User: The target is a CinA C-terminal domain-containing protein from bacteria, and the binder is a 67-residue minibinder. Every structure and every binding effect discussed here is a computer prediction, not a measurement. Here are the starting sequences.
Target: MKLQSMAQGAAALLKERKETIAVAESSAGGVISAGLLSVPGASAYYAGGTVIYTKASRKVFLDLPMDELKGLKPLTEEMAMVFARSIRHSMSSDWGLAELGVAGPGTTPYSDEVGISVIALVGSANSSEIVVTGHGDREKNMFEFSVRALQLIERTLSSI
Starting binder: MVDPEAVYLRSEGPVEYLEEVLSSLPTDAEVEAVYRGLKALAKEYDDPEYGEGVRKLYRRVMRARRR

Co-folded model of the target and the binder:
Amino acid sequence: MKLQSMAQGAAALLKERKETIAVAESSAGGVISAGLLSVPGASAYYAGGTVIYTKASRKVFLDLPMDELKGLKPLTEEMAMVFARSIRHSMSSDWGLAELGVAGPGTTPYSDEVGISVIALVGSANSSEIVVTGHGDREKNMFEFSVRALQLIERTLSSI
Amino acid sequence: MVDPEAVYLRSEGPVEYLEEVLSSLPTDAEVEAVYRGLKALAKEYDDPEYGEGVRKLYRRVMRARRR
């Protein structure tokens, strides 16, 4: 999969709208941001991004310690929305995108399922999606989650 | 020696990290102490699925150590 082809649609719409986006990634590992940055002219829309893979990194990079996340269930659209709003606020961007998932092959303490990711986009419109790939191939899932996140941006911006 | 909070804050992905930490502790008493700390943190942060997951892992580790 070529990074540029993954992000072309989302990038074009952000450029056309003259809007910026910030990204918080978990299991996607930075691939969403890499896609957005791979399109020439990315400075026009890419406000910033971070990888919030661990609970500790959410505190450090998003100012979301576990006390502020208390009661939220992991791997839910609600939690992804919280992270998306946080990165949007931190970067003062028009859009915030968050991805929270389990790429596999190892399971988590929370569930035996792998190949699942929850993606949220917040801005002038809000959208979210639960992605299920059906496998635990770690690198393939990182890319599949990222394609779906970039597609969510494109679909959301196309519908408004 | 091992701080359960540091483990909890790093252990959100694959169980292999948690299993490695618990399996590396020199005594059963240390394994149990870290386990109890992780459970207490899961309760404190209203994270019951984590608590159940780490309980299953603890049982697996203790079973393996007896062999």
How does the starting design sit on the target?

Model: In the predicted complex, binder helix 1 runs beside target Lys55 and Ala56. Binder Tyr8 covers Lys55 and Met66, while the backbone of Leu9 hydrogen-bonds to the backbone of Lys55 and Ala56. The next loop brings Glu12 to target Arg58 as a salt bridge. Val15 on helix 2 rests on Thr108 and Pro109, Tyr45 on helix 3 covers Met66, and Asp47 and Tyr50 meet Tyr110. This is the first incumbent.

User: What happens with the variant Y8L/L9F/E16D/E49A?

Model: Predicted affinity falls. The incumbent's Tyr8 and Leu9 line helix 1's contact with the target, Glu16 sits at the edge near Gly106, and Glu49 on helix 4 pairs with target Lys73. The variant's placement is too uncertain to read new contacts. Losing the charge that faces Lys73 may contribute, but four changes came together and none can be singled out. The incumbent stays.

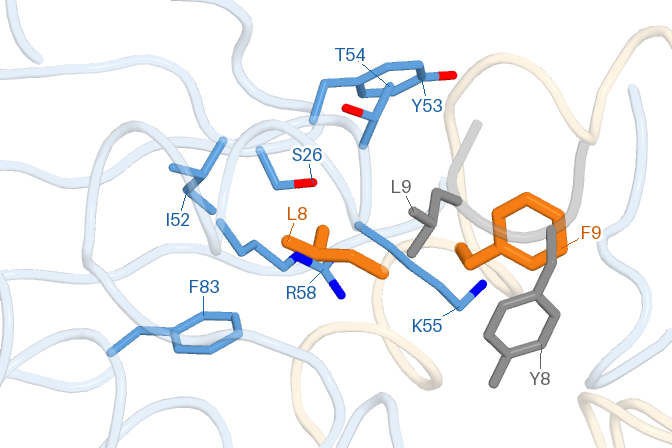
Y8L and L9F, with the old side chains gray, the new ones orange and target residues such as Tyr53, Thr54 and Lys55 blue, the variant laid onto the earlier pose. These views use one predicted model apiece and draw its polar contacts as dashes; the text goes by what most predictions agree on, which may be fewer bonds.

User: And P14S/G51A on that same incumbent?

Model: This pair is predicted to be advantageous, and both changes are carried forward. Pro14, in the loop before helix 2, leans on target Gly106; Ser14 makes only a light contact with Thr107. Position 51 on helix 4 has no steady target contact before or after. The contacts therefore don't explain the gain, and the two changes can't be separated.

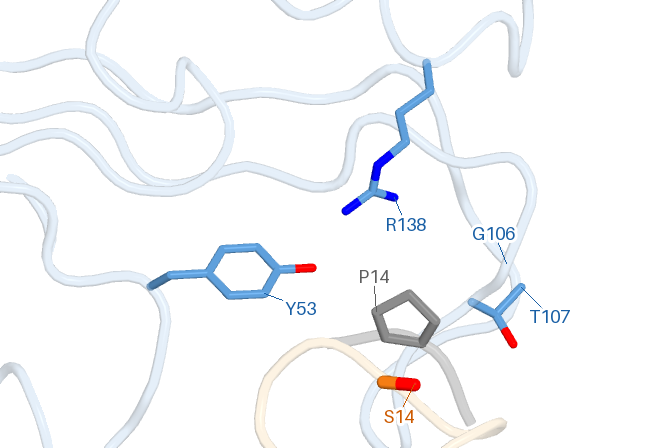
P14S beside target Gly106 and Thr107.

User: With Ser14 and Ala51 in the incumbent, what does Y8I/Y50M do?

Model: It is expected to hurt badly. Tyr8 covers target Lys55 and Met66, and Tyr50 on helix 4 covers Pro109 and Tyr110. Both changes replace an aromatic ring with an aliphatic or thioether side chain, which probably costs broad, flat contact. No trustworthy pose emerges, so the blame can't be divided. The incumbent is unchanged.

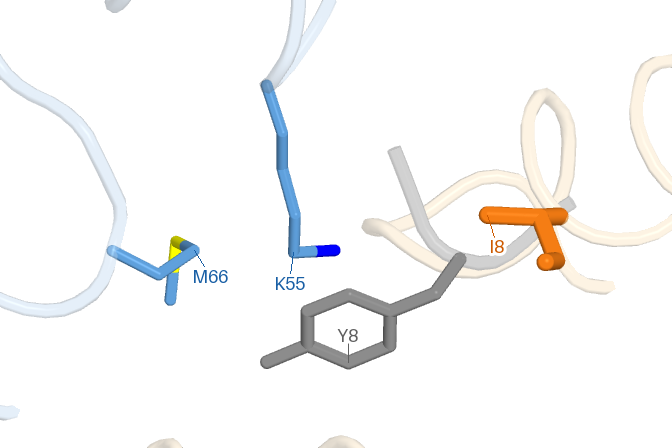
Y8I near target Lys55 and Met66, the variant laid onto the earlier pose.

User: What about G13L/L18I/Y50D/G53M?

Model: Predicted affinity drops sharply, and the incumbent stays. Gly13 lightly touches target Tyr53, Thr107 and Thr108; Leu18 on helix 2 and Gly53 on helix 4 are near Pro109, and Tyr50 lies on Pro109 and Tyr110. Putting a charged aspartate where Tyr50 meets those two residues is a plausible part of the harm. With four changes and no reliable pose, that remains a guess.

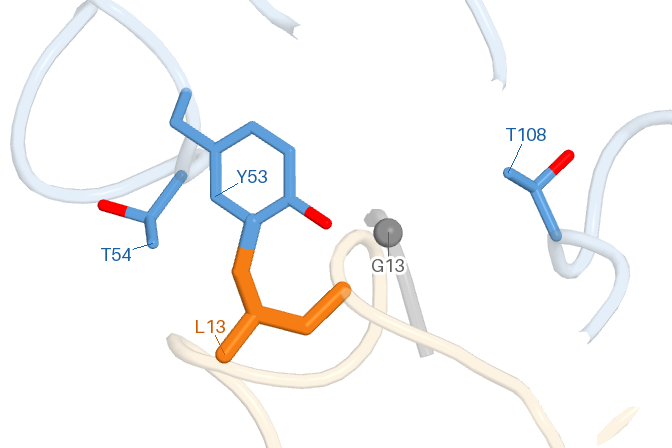
G13L near target Tyr53, Thr54 and Thr108.

User: How does L9F/Y45K fare?

Model: It is predicted to be damaging, by a large margin. Leu9 sits against target Ala56, while Tyr45 on helix 3 covers Met66 and Asp67. Lysine could still attract Asp67, but it gives up the aromatic face that suits Met66. The model finds no dependable placement, and either change could be responsible. Neither is kept.

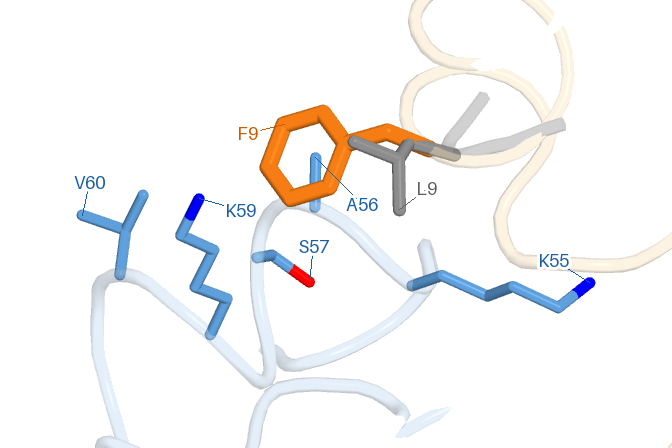
L9F near target Lys55 and Ala56, the variant laid onto the earlier pose.

User: Next, G13N alone on the incumbent?

Model: Predicted affinity rises, and Asn13 joins the incumbent. Where Gly13 only grazed the target, the Asn13 side chain hydrogen-bonds to the backbone of target Tyr53 and rests against that residue. A small polar side chain seems to suit this exposed loop, since it can use a backbone group that glycine cannot reach. Leu9 also gains contact with Met66.

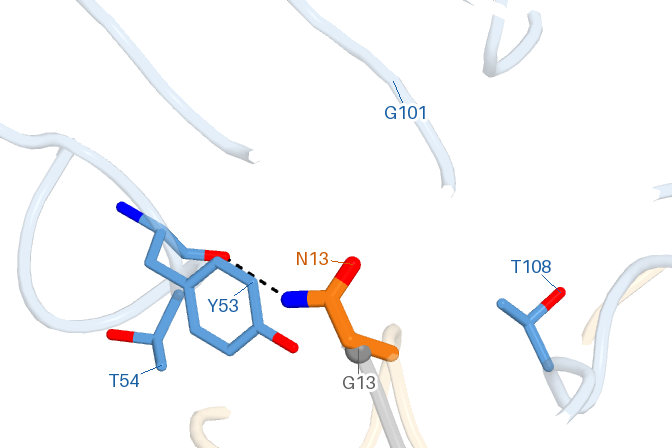
G13N near target Tyr53, Thr54 and Thr108.

User: Now L9A/S14H/D47L/Y50F?

Model: This variant is predicted to do much worse, so the incumbent holds. Leu9 fills space against target Lys55, Ala56 and Met66. Asp47, in the loop before helix 4, forms a salt bridge with Lys55 and a hydrogen bond to Tyr110. Leucine at 47 cannot replace that charge, a likely cost, though the other three changes may share it. No new contact can be read with confidence.

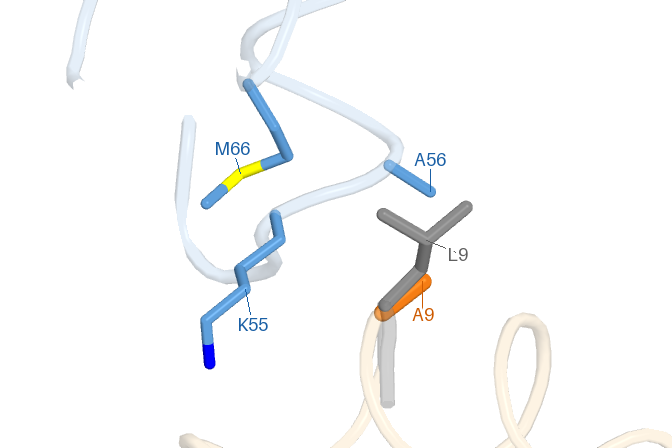
L9A near target Lys55, Ala56 and Met66.

User: What does the single change E12G do?

Model: It is expected to help, and Gly12 is carried forward. Glu12 has what looks like a valuable set of contacts: a salt bridge with target Arg58 and a side-chain hydrogen bond to the backbone of Lys55. Gly12 keeps only light touches on Lys55, Thr108, Pro109 and Tyr110. The contacts don't account for the gain; they show only that this salt bridge is dispensable in the model.

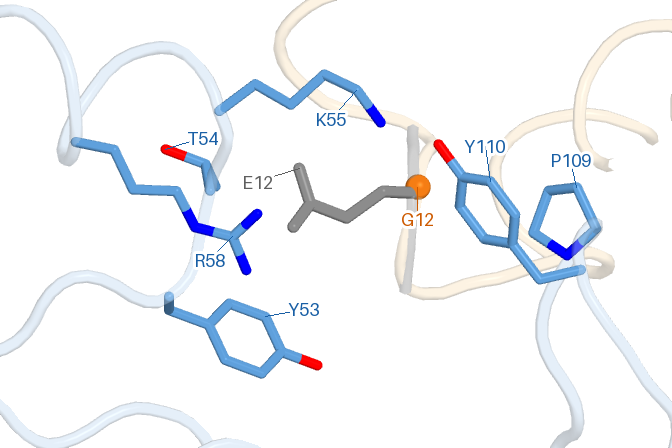
E12G near target Thr54, Lys55 and Arg58.

User: And D47V, again as a single change?

Model: Predicted affinity falls steeply, and the change is dropped. Asp47 pairs with target Lys55 and hydrogen-bonds to Tyr110. Valine is uncharged and can do neither through its side chain, which is the likeliest reason for the loss. The variant has no reliable pose of its own, but here the effect belongs to one change.

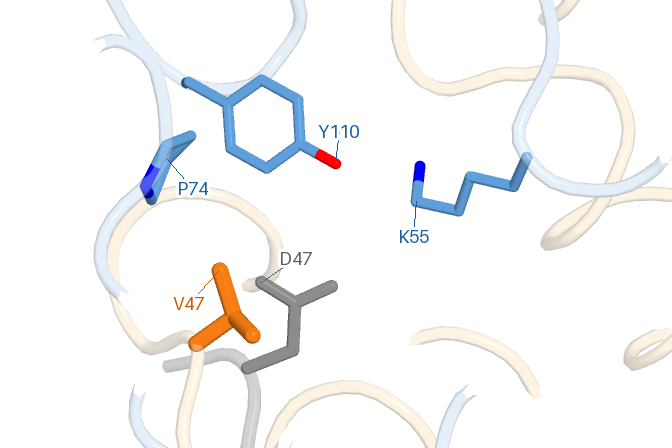
D47V near target Lys55 and Tyr110.

User: What about E44K/D47E/E52K/R55E?

Model: The set is predicted to be advantageous, and all four changes enter the incumbent. Lys44 on helix 3 keeps the backbone hydrogen bond to target Lys70 that Glu44 had. Glu47 keeps the negative charge and the hydrogen bond to Tyr110, though the salt bridge with Lys55 is absent from this pose. Positions 52 and 55, on helix 4, have no steady target contact. Nothing here isolates the source of the gain.

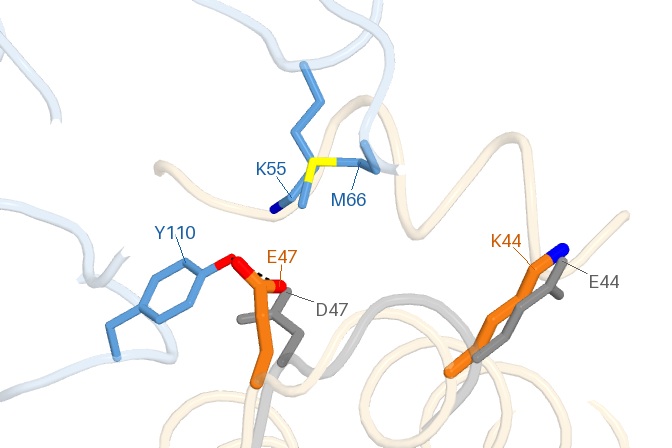
E44K and D47E near target Lys55, Met66 and Tyr110.

User: Then V54L alone?

Model: Predicted affinity decreases, so Val54 stays. This helix 4 position has no steady contact with the target as valine or as leucine. The contacts offer no reason for the result.

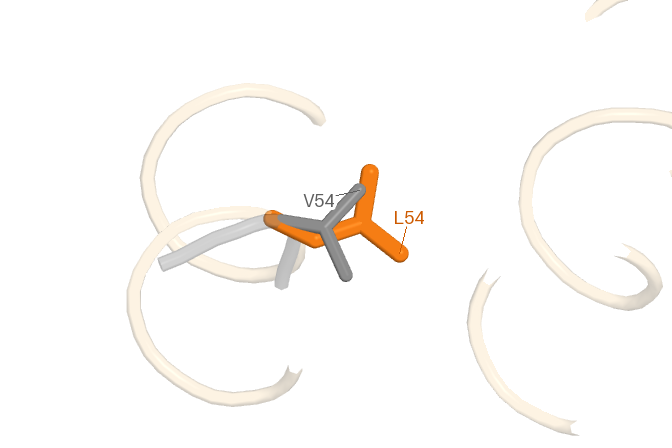
V54L, with no target residue close enough to be drawn.

User: How does N13S compare with the incumbent's Asn13?

Model: It is predicted to be strongly damaging, and Asn13 remains. Ser13 still rests against target Tyr53 but loses the hydrogen bond to its backbone. The shorter side chain probably falls short of that partner. Tyr8 and Leu18 gain contacts with Met66 and Pro109, yet these don't rescue the prediction.

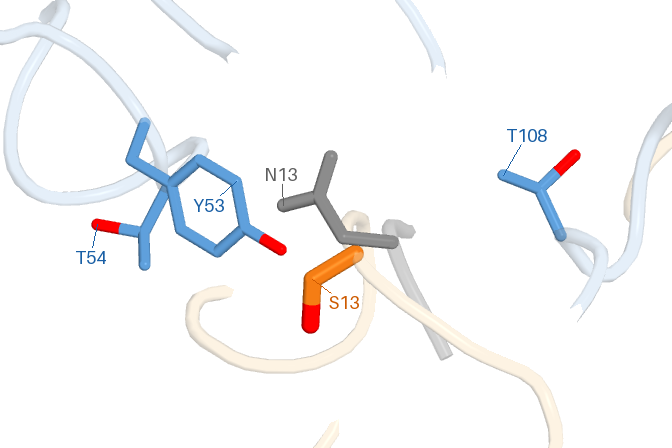
N13S near target Tyr53, Thr54 and Thr108.

User: What follows from L9Q/S14R/V15S/D46Q?

Model: Predicted affinity falls far below the incumbent's, which stays in place. Gln9 keeps the backbone hydrogen bonds to target Lys55 and Ala56 but touches less of Lys55. Ser15 gains side-chain hydrogen bonds to Thr107 and Thr108 while losing valine's packing on Thr107, Thr108 and Pro109. Trading greasy side chains for polar ones may be the cost, though Asn13 also loses its contacts with Tyr53, and the four changes are not separated.

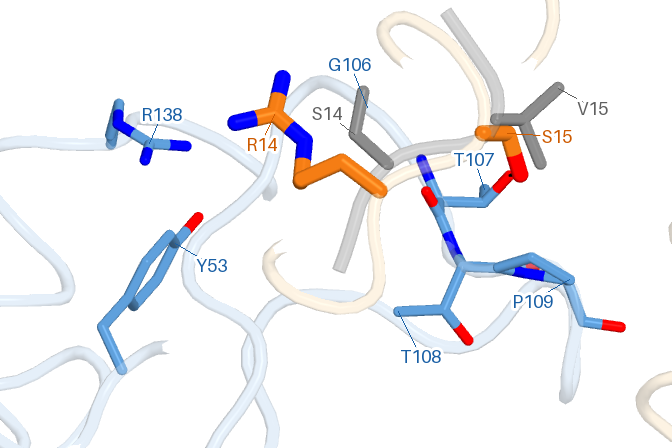
S14R and V15S near target Thr107, Thr108 and Pro109.

User: And A6E/L18Y/K43E/V54L?

Model: This combination is expected to help, and all four changes are carried forward. Tyr18 now lies firmly on target Pro109, which Leu18 only brushed, and Leu54 reaches the same proline. An aromatic ring against proline is a favorable match, so this is a reasonable source of the gain, but not a proven one. Positions 6 and 43 make no steady contact. Asn13 shifts from Tyr53 to Thr108 and Tyr110, giving up its earlier hydrogen bond.

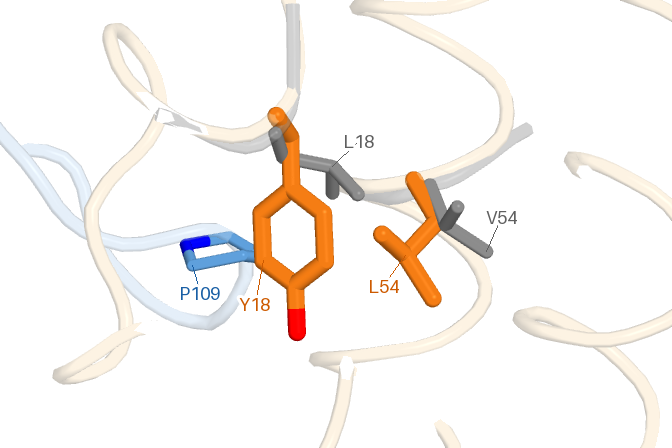
L18Y and V54L near target Pro109.

User: On this new incumbent, what does N13Q/E16V/Y18V/K56H do?

Model: It is predicted to hurt severely, and none of it is kept. Asn13 sits on target Thr108 and Tyr110, Tyr18 on Pro109, Glu16 grazes Gly106 and Lys56 on helix 4 grazes Asp112. Valine at 18 removes the aromatic ring facing Pro109, a possible cause among four. The new pose is too uncertain to check.

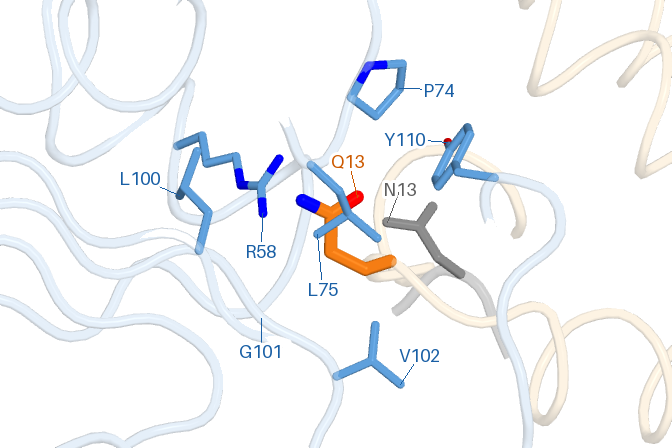
N13Q near target Arg58, Pro74 and Tyr110.

User: And Y8F/L9E/N13V/E16F?

Model: Predicted affinity falls sharply; the incumbent stands. Phe8 still covers target Lys55 and adds Met66, and Glu9 keeps the backbone hydrogen bonds but loses leucine's packing on Lys55 and Ala56. Val13 turns to a different patch, including Pro74 and Leu75. Meanwhile Tyr18 loses Pro109 and Glu47 loses its salt bridge with Lys55. The binder seems to trade established contacts for new ones, with no single change to blame.

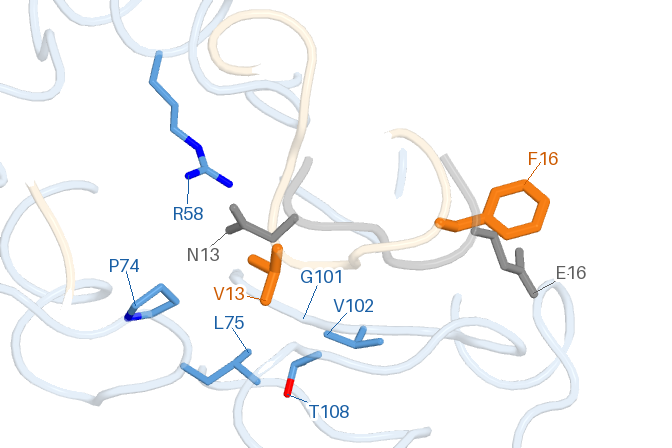
N13V and E16F near target Pro74, Leu75 and Thr108, the old binder laid onto the new pose.

User: What about N13D/Y45L?

Model: The pair is predicted to be worse, though not drastically, and is not adopted. Asp13 keeps contact with target Thr108 and Tyr110 and gains a salt bridge with Lys55, but Glu47 loses its own with that lysine. Leu45 still touches Met66. One acid may simply be replacing another at Lys55, leaving no net gain in charge pairing; the loss of Tyr45's ring could matter too.

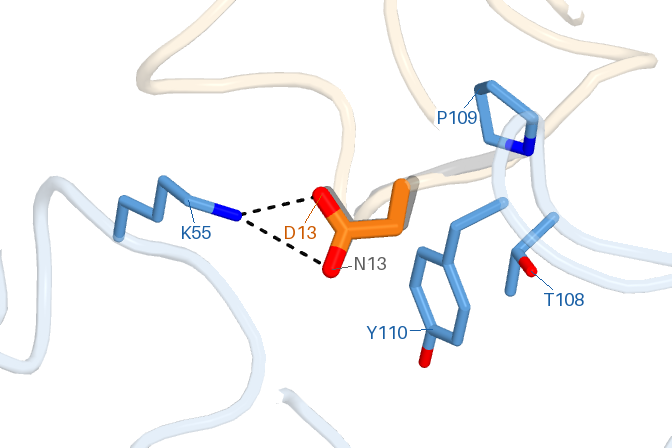
N13D near target Lys55, Thr108 and Tyr110.

User: And Y8E/L9S?

Model: Predicted affinity drops heavily, and the incumbent remains. Tyr8 covers target Lys55, and Leu9 packs against Lys55 and Ala56 beside its backbone hydrogen bonds. Glutamate could attract the lysine, but the pair gives up an aromatic and a greasy side chain together, probably too much lost contact. There is no dependable pose to confirm this.

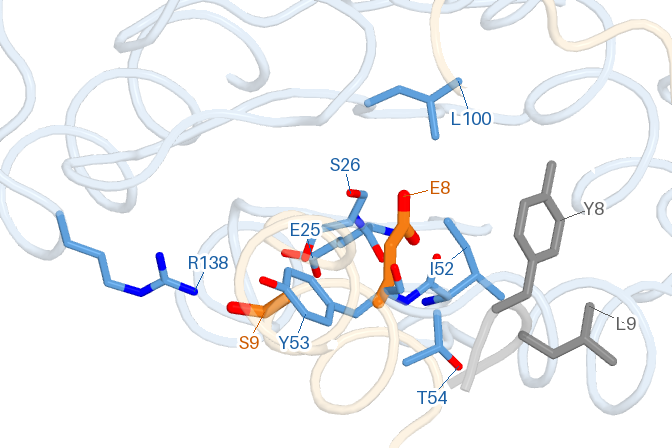
Y8E and L9S near target Tyr53 and Thr54, the variant laid onto the earlier pose.

User: Which design is best overall?

Model: The best is the incumbent formed by A6E/L18Y/K43E/V54L on top of the earlier accepted changes. It is predicted to bind far better than the starting design, with a confident interface.
Best binder: MVDPEEVYLRSGNSVEYYEEVLSSLPTDAEVEAVYRGLKALAEKYDEPEYAKGLEKLYRRVMRARRR

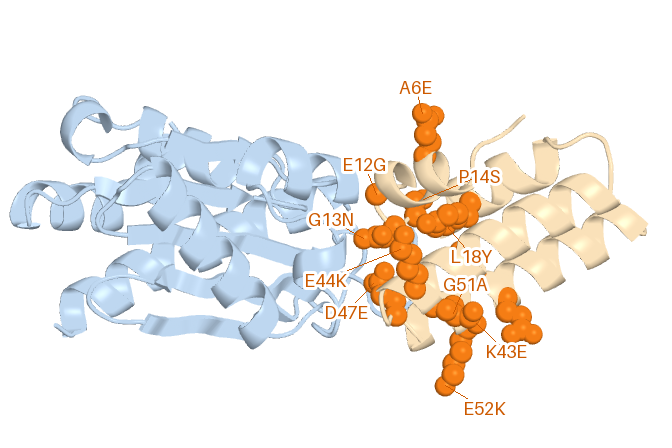
The whole final complex, with the target pale blue, the binder pale orange and the side chains that differ from the start shown as orange spheres.

User: So what does this target want from a binder?

Model: The predictions favor a greasy and aromatic surface with an acid placed at Lys55. On helix 1, they favor Tyr8 over Lys55 and Leu9 against Lys55 and Ala56; every replacement tried at either position lost, though always alongside other changes. Val15 suits Thr107, Thr108 and Pro109, Tyr45 suits Met66, and Tyr50 suits Pro109 and Tyr110, with the same caveat.

Position 47 is clearer: keep an acid near Lys55 and Tyr110. Valine alone is predicted to be very harmful, while glutamate appears in a winning set. At 13, asparagine beats glycine and serine in single changes, although its partners shift as the design evolves. Gly12 is favored over glutamate despite fewer contacts, a reminder that counting interactions is not enough.

Tyr18 and Leu54 both reach Pro109 in the best design, but they arrived together, and leucine at 54 alone was unfavorable in an earlier background. What the predictions warn against is removing the acid at 47 or, less certainly, putting polar or charged side chains at 9, 15 and 50.